A Minibinder for a Glycosyltransferase Subfamily 4-like N-terminal Domain, One Design at a Time

The target is a glycosyltransferase subfamily 4-like N-terminal domain-containing protein from Gammaproteobacteria bacterium. The binder is a helical miniprotein of 93 residues.

Target sequence: MKIGQIFLDLSASSSDERFIELVAALAEQGVEQHVLVAGARLARRLADIPKVWVGPVVLTPVMAYCLMPDVDLVHVHEIRSGQAGLLLTLTRSIPFVITASRDQARQRNPISRSVFRRAARTIASNGSTPSAALAEKHRRIYAETVTAWRRGLR
Starting binder sequence: MSEAQRRENNETVKELAHLMISNLDEAEQLLDDPEYIPAARYLQKTMLKVMFEKAKPEVKKLVKELMKINREKPLDRKTIKEYKKILREILAQ

The structures here are predicted, and the changes in binding are a computational model's scores of those structures; nothing has been measured.

The starting design lies on the target mainly through its first two helices. At one end of helix 1, binder residues E8, E11 and E15 form salt bridges with target arginines R117 and R118. Farther along, L16 and L19 meet a greasier surface that includes target L86, L87, T91 and I111, and N23 rests on target V62. Helix 2 adds L43, T46, M47, V50 and M51, which cover target V62, Y65, C66 and T91. The site thus pairs a basic edge with a largely hydrophobic middle. Each design below is compared with the baseline, the best design so far, and replaces it only if the modelled interface improves.

The first design makes the edit E15D in helix 1. It is predicted to be tolerated, with no clear change, and the baseline stays. E15 forms salt bridges with target R117 and R118; D15 keeps both and adds a hydrogen bond to target S114. Since both side chains are acidic, the charge pairing probably survives the shorter reach.

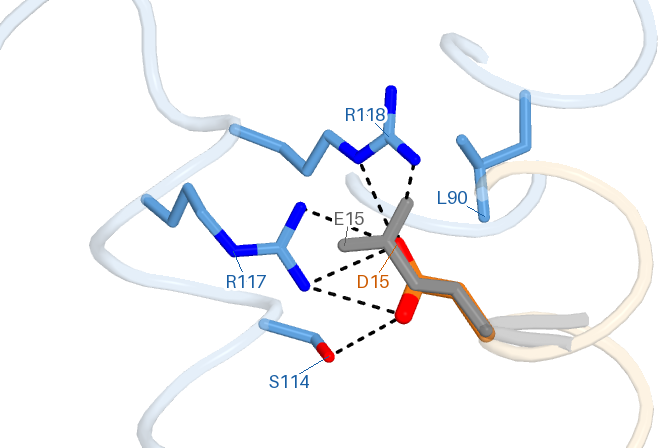
Close-up of E15D, with the old side chain in gray, the new one in orange and target residues L90, S114, R117 and R118 in blue. Only one of the repeated predictions is pictured each time, with dashes for its possible hydrogen bonds; the text goes by what most predictions agree on, which may be fewer bonds.

L43V shortens a side chain in helix 2. The modelled interface is essentially unchanged, so the edit is not carried forward. L43 sits against target V62, and V43 does the same while also reaching target M63. Both residues are hydrophobic, which likely explains why this greasy surface accepts either.

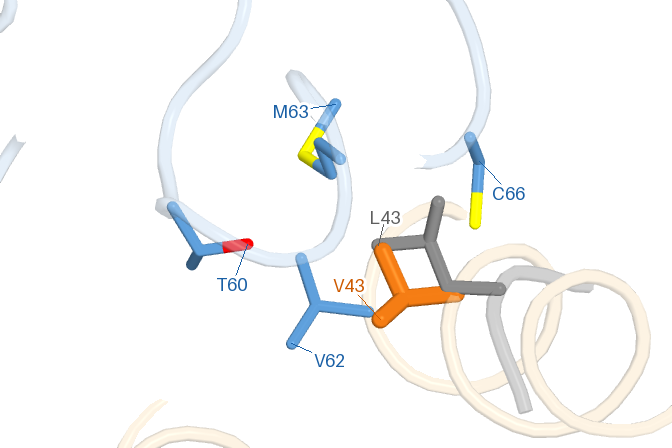
Close-up of L43V beside target residues T60, V62, M63 and C66.

K78E reverses a charge in helix 4. It is predicted to be neutral, and the baseline remains as it was. Neither K78 nor E78 has a steady contact with the target, so the swap probably happens too far from the interface to matter much.

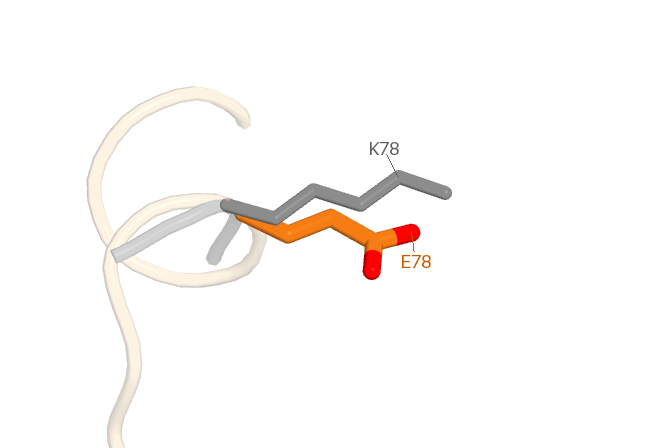
Close-up of K78E, where no target residue is close enough to be drawn.

T12K+E26Q+F52L+E89K changes four positions at once. A large gain is predicted, and this design becomes the new baseline. In helix 1, T12 touches target L90 and hydrogen-bonds to target R118; K12 lies against both residues but brings a second positive charge close to R118. E26 gives up its salt bridge with target R80, leaving Q26 with only slight contact there and at target T60. Positions 52 and 89 have no steady target contact before or after. These contacts do not explain the gain, and it cannot be assigned to any one edit.

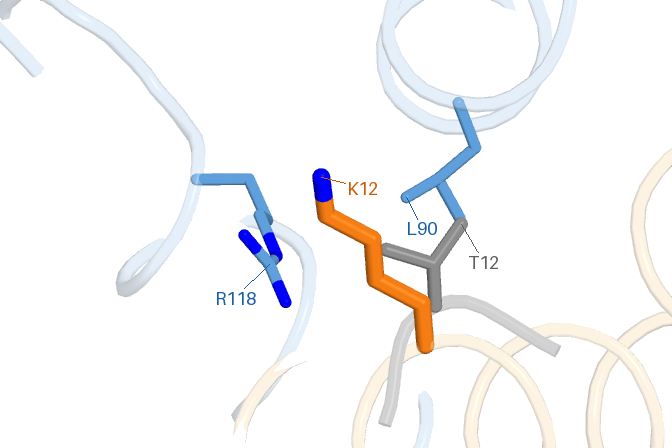
Close-up of T12K beside target residues L90 and R118.

Y36S removes an aromatic ring from helix 2. The edit is predicted to be highly damaging, and the baseline is kept. In the baseline, Y36 covers target T60 and V62, whereas S36 has no steady contact with the target. Binder Y42 picks up target C66, which evidently does not compensate. Serine is probably too small to fill the tyrosine's place.

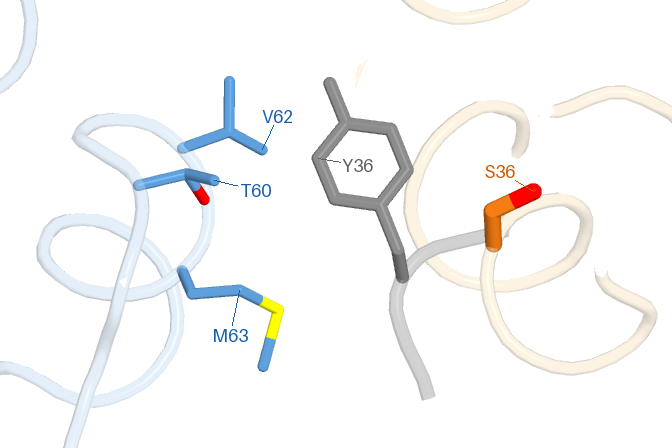
Close-up of Y36S beside target residues T60, V62 and M63.

L16V+S22H+E35F+L43Q spreads its edits over helices 1 and 2. The modelled interface deteriorates sharply, and none of the four is kept. V16 has a weaker hold on target L90 than L16, and nearby L19 loses target L87. H22 gains a hydrogen bond to target Q83 and contact with I111, while F35, like E35, only grazes M63. Q43 still touches V62, Y65 and L87, as L43 does, but sets a polar group among mostly hydrophobic neighbors. That mismatch may contribute, though the edits are not separated.

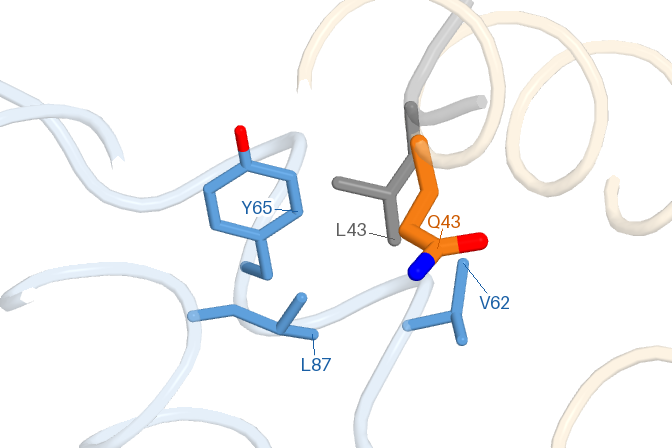
Close-up of L43Q, from the design with four edits, beside target residues V62, Y65 and L87.

Y36H returns to helix 2 with a smaller, more polar ring. The result is a plain predicted loss, less severe than that of Y36S, and the baseline stands. H36 still rests on target V62 but gives up the contact with T60 that Y36 makes. Retaining part of the ring's contact may be why histidine fares less badly than serine.

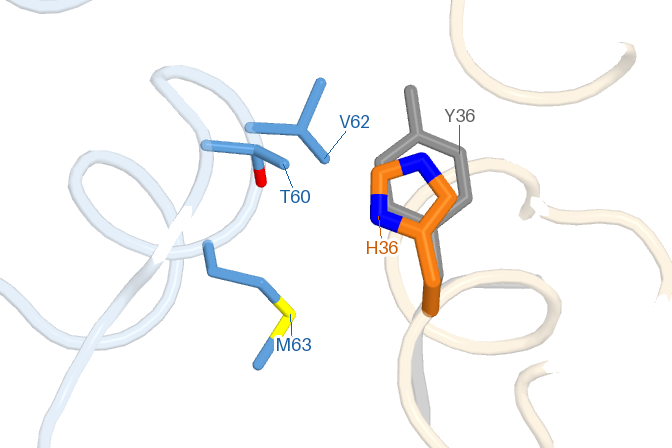
Close-up of Y36H beside target residues T60, V62 and M63.

E8W+E15Y+Q26H+T46N replaces two acids in helix 1 along with two other residues. A large loss is predicted, and the baseline is unchanged. In the baseline, E8 pairs with target R118, E15 pairs with R117 and R118 and hydrogen-bonds to S114, Q26 makes slight contact with T60 and R80, and T46 touches T91. The model finds no dependable placement for the variant, so its new contacts cannot be read. Losing two negative charges opposite the arginines is a likely handicap, but the share of each edit is unknown.

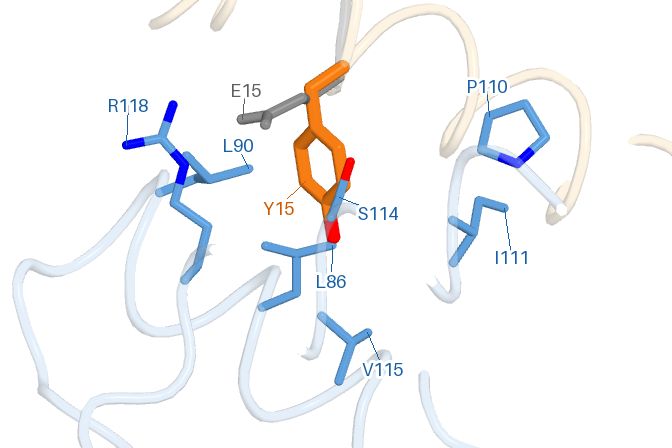
Close-up of E15Y, with the variant laid onto the baseline's pose, beside target residues L86, L90, P110, I111, S114, V115 and R118.

N23T+E35Q+Y36R+M47F combines one edit in helix 1 with three in helix 2. It is predicted to be strongly damaging and is set aside. T23 keeps the contact N23 has with target V62, and F47 even widens the reach of M47 from L87 alone to V62, Y65, C66 and L87. By contrast, Q35 loses a slight touch on M63, and R36 has none of Y36's contact with T60 and V62. The single edits at position 36 make that loss a plausible contributor, though not a proven one.

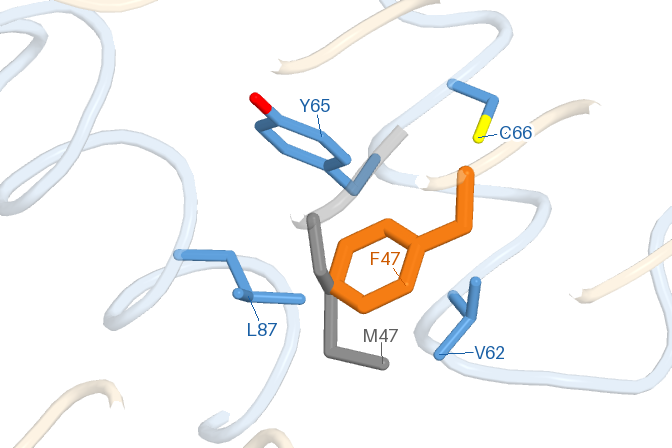
Close-up of M47F, with the old binder laid onto the new pose, beside target residues V62, Y65, C66 and L87.

E15L+Y36N+A39R+A40E trades an acid for a leucine and alters three positions in helix 2. The modelled interface is far worse, leaving the baseline in place. L15 lies against target L86, L90, S114 and R118, but it cannot form E15's salt bridges with R117 and R118. N36 loses the tyrosine's contacts, R39 settles on M63, and E40 only brushes V62, much as A40 does. The missing charge at 15 and missing ring at 36 may both count; this design cannot weigh them.

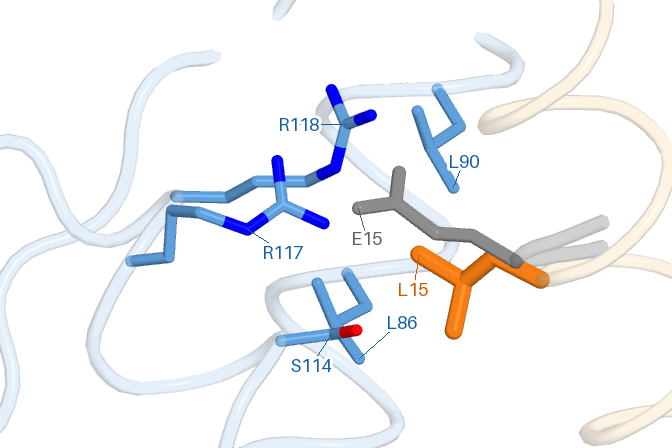
Close-up of E15L beside target residues L86, L90, S114, R117 and R118.

L16Q+N23Q+L43A+T46E makes two edits in each of the first two helices. A large loss is expected, and the baseline carries on. Q16 makes only slight contact with target L90, and A43 keeps Y65 but loses V62 and L87, all three of which L43 touches. Q23 still meets V62, and E46 still meets T91. The reduced hydrophobic contact at 16 and 43 is a reasonable suspect, without showing which edit matters more.

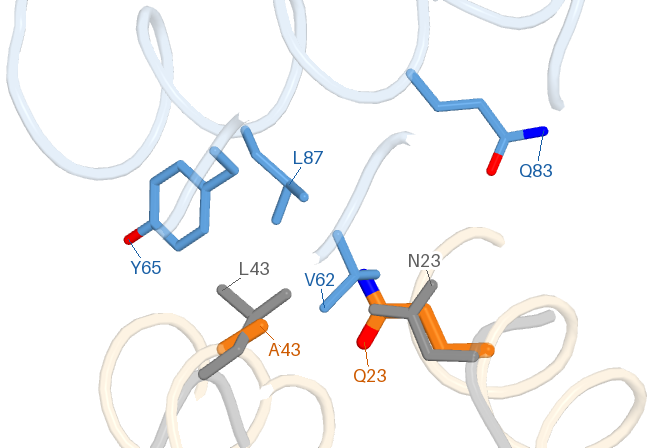
Close-up of L43A and N23Q beside target residues V62, Y65, Q83 and L87.

K12R+E35N+Y36D+L43E places new acids at two helix 2 positions. It is predicted to be severely damaging, so no edit is adopted. R12 keeps target L90 and, like K12, sits near the like charge of R118. N35 loses its slight touch on M63, while D36 exchanges Y36's contacts with T60 and V62 for a faint one with M63. E43 still reaches V62, Y65 and L87, yet a charged group probably suits that surface poorly. The contributions remain mixed.

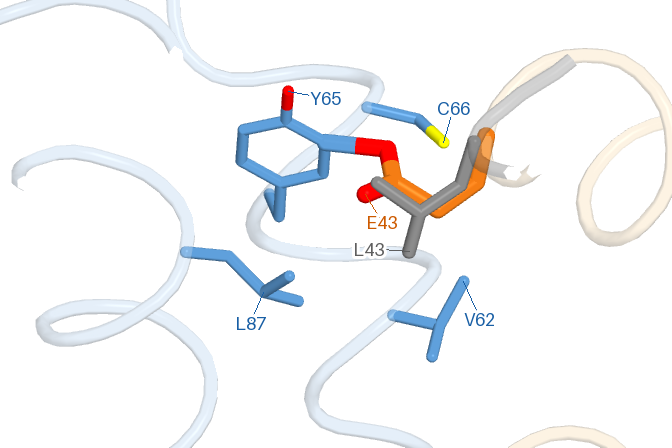
Close-up of L43E beside target residues V62, Y65, C66 and L87.

E15I+N23G+E35R+A39Q puts another hydrophobic residue opposite the arginines. The prediction is again a large loss, and the baseline holds. I15 touches target L90, S114 and R118 but lacks E15's salt bridges. G23 makes only slight contact with V62, and R35 loses M63, while Q39 gains firmer contact with M63 and C66. Loss of the negative charge at 15 could be part of the reason, but the four edits act together.

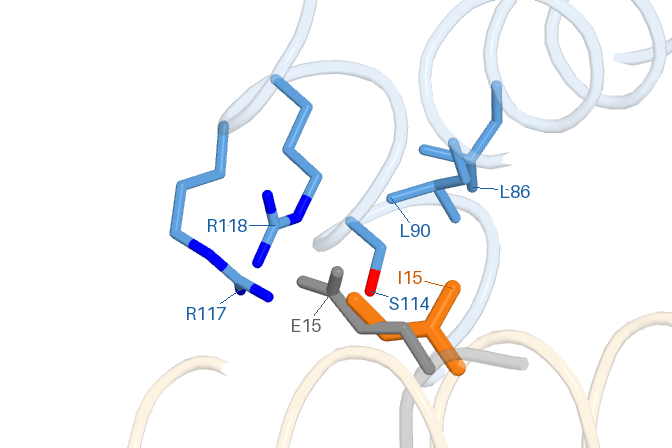
Close-up of E15I beside target residues L86, L90, S114, R117 and R118.

L19M changes one hydrophobic side chain for another in helix 1. It is predicted to be tolerated, at about the baseline's level, and is not carried forward. L19 rests on target L86, L87 and I111; M19 keeps all three and adds Q83. The retained nonpolar character probably accounts for the small effect.

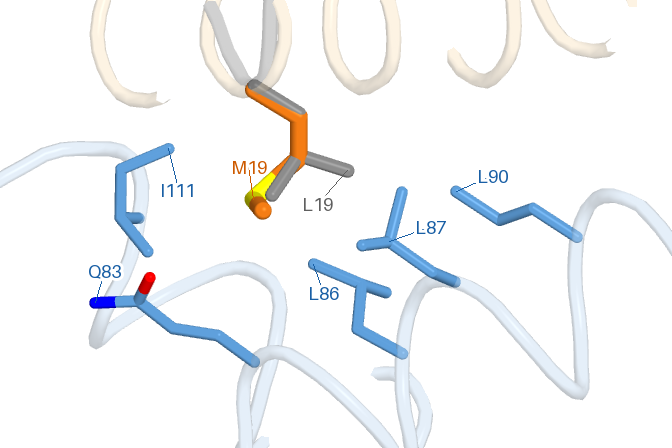
Close-up of L19M beside target residues Q83, L86, L87, L90 and I111.

L19Q tests the same position with a polar side chain. This edit alone brings a large predicted loss, and L19 stays in the baseline. The model no longer places the binder dependably, so Q19's contacts cannot be read. Glutamine's polar amide is likely a poor match for the nonpolar surface that L19 covers, at target L86, L87 and I111.

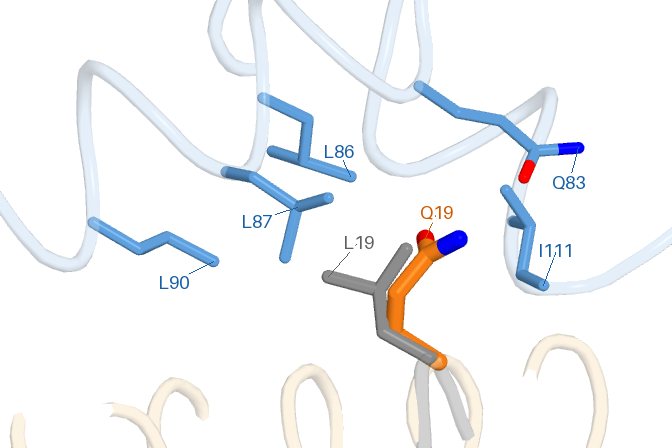
Close-up of L19Q, with the variant laid onto the baseline's pose, beside target residues Q83, L86, L87, L90 and I111.

E11D+L16V+S22P+E35A places three edits in helix 1 and one in helix 2. The modelled interface deteriorates greatly, and the baseline is retained. The binder's pose shifts: D11 loses E11's salt bridge with target R117 and only grazes R118, V16 has a weaker hold on L90, and K12 loses L90 too. P22 gains I111, and A35 touches M63 as slightly as E35 does. Proline tends to disturb a helix, which may underlie the shift, but no single edit can be blamed.

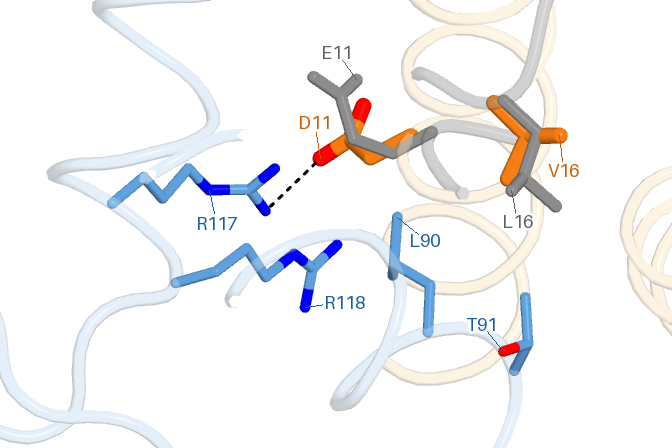
Close-up of L16V and E11D beside target residues L90, T91, R117 and R118.

E11I+S22H+Y36R+L43Q alters both the basic edge and the hydrophobic middle. A large loss is predicted, and the baseline survives intact. I11 loses the salt bridge with target R117, R36 swaps Y36's contacts for faint ones with L59 and M63, and Q43 keeps V62 and Y65 but not L87. H22 gains a hydrogen bond to Q83 and contact with I111. The lost charge pairing at 11 is one possible cause among several.

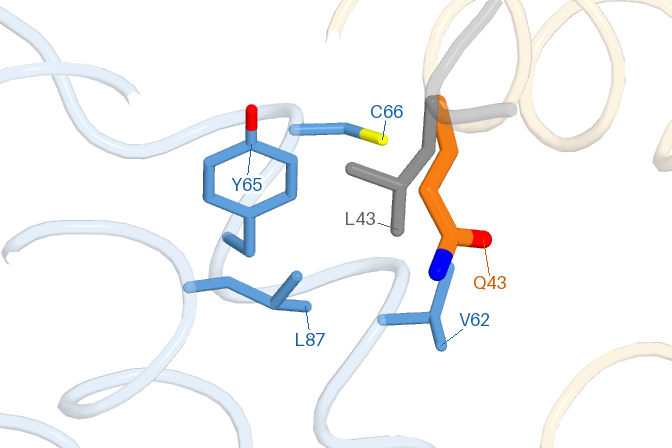
Close-up of L43Q, from the design that also carries E11I, beside target residues V62, Y65, C66 and L87.

N23I exchanges a polar residue in helix 1 for a hydrophobic one. The edit is predicted to be advantageous, a plain gain, and it enters the baseline. Both N23 and I23 rest on target V62, so the list of contacts does not change. The likely benefit is one of character: isoleucine offers valine a nonpolar partner where asparagine offers a polar amide.

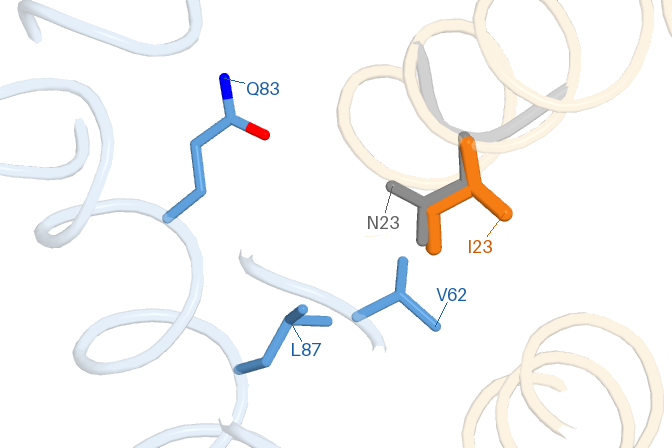
Close-up of N23I beside target residues V62, Q83 and L87.

The overall best is therefore the starting design with T12K+E26Q+F52L+E89K and N23I. Its modelled interface is confident, and its predicted gain over the start is large.

Final binder sequence: MSEAQRRENNEKVKELAHLMISILDQAEQLLDDPEYIPAARYLQKTMLKVMLEKAKPEVKKLVKELMKINREKPLDRKTIKEYKKILRKILAQ

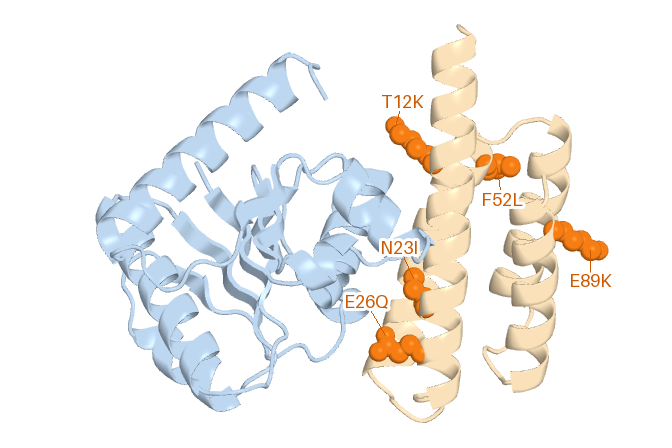
The whole final complex, with the target in pale blue, the binder in pale orange and the side chains that differ from the start as orange spheres.

The predictions favor a binder that answers the target's two kinds of surface in kind. Toward target R117 and R118, helix 1 should present acids at positions 8, 11 and 15. Aspartate is tolerated at 15, but every design that removes an acid from this group loses, always alongside other edits; at 11, even aspartate appears only in a losing combination.

Toward the hydrophobic middle, position 19 needs a nonpolar side chain: methionine is tolerated, while glutamine alone is very damaging. Position 23 favors isoleucine beside target V62. Position 36 calls for tyrosine over target T60 and V62, since serine and histidine each lose on their own. Position 43 accepts leucine or valine; alanine, glutamine and glutamate there occur only in losing combinations, so caution is wiser than certainty. The same holds for keeping leucine at 16, near target L90.

The thing to avoid is polar or undersized side chains against the greasy surface, and loss of negative charge opposite the arginines. Lysine at 12 belongs to a favorable set, but its own effect is unresolved. Position 78, away from the interface, appears free to vary.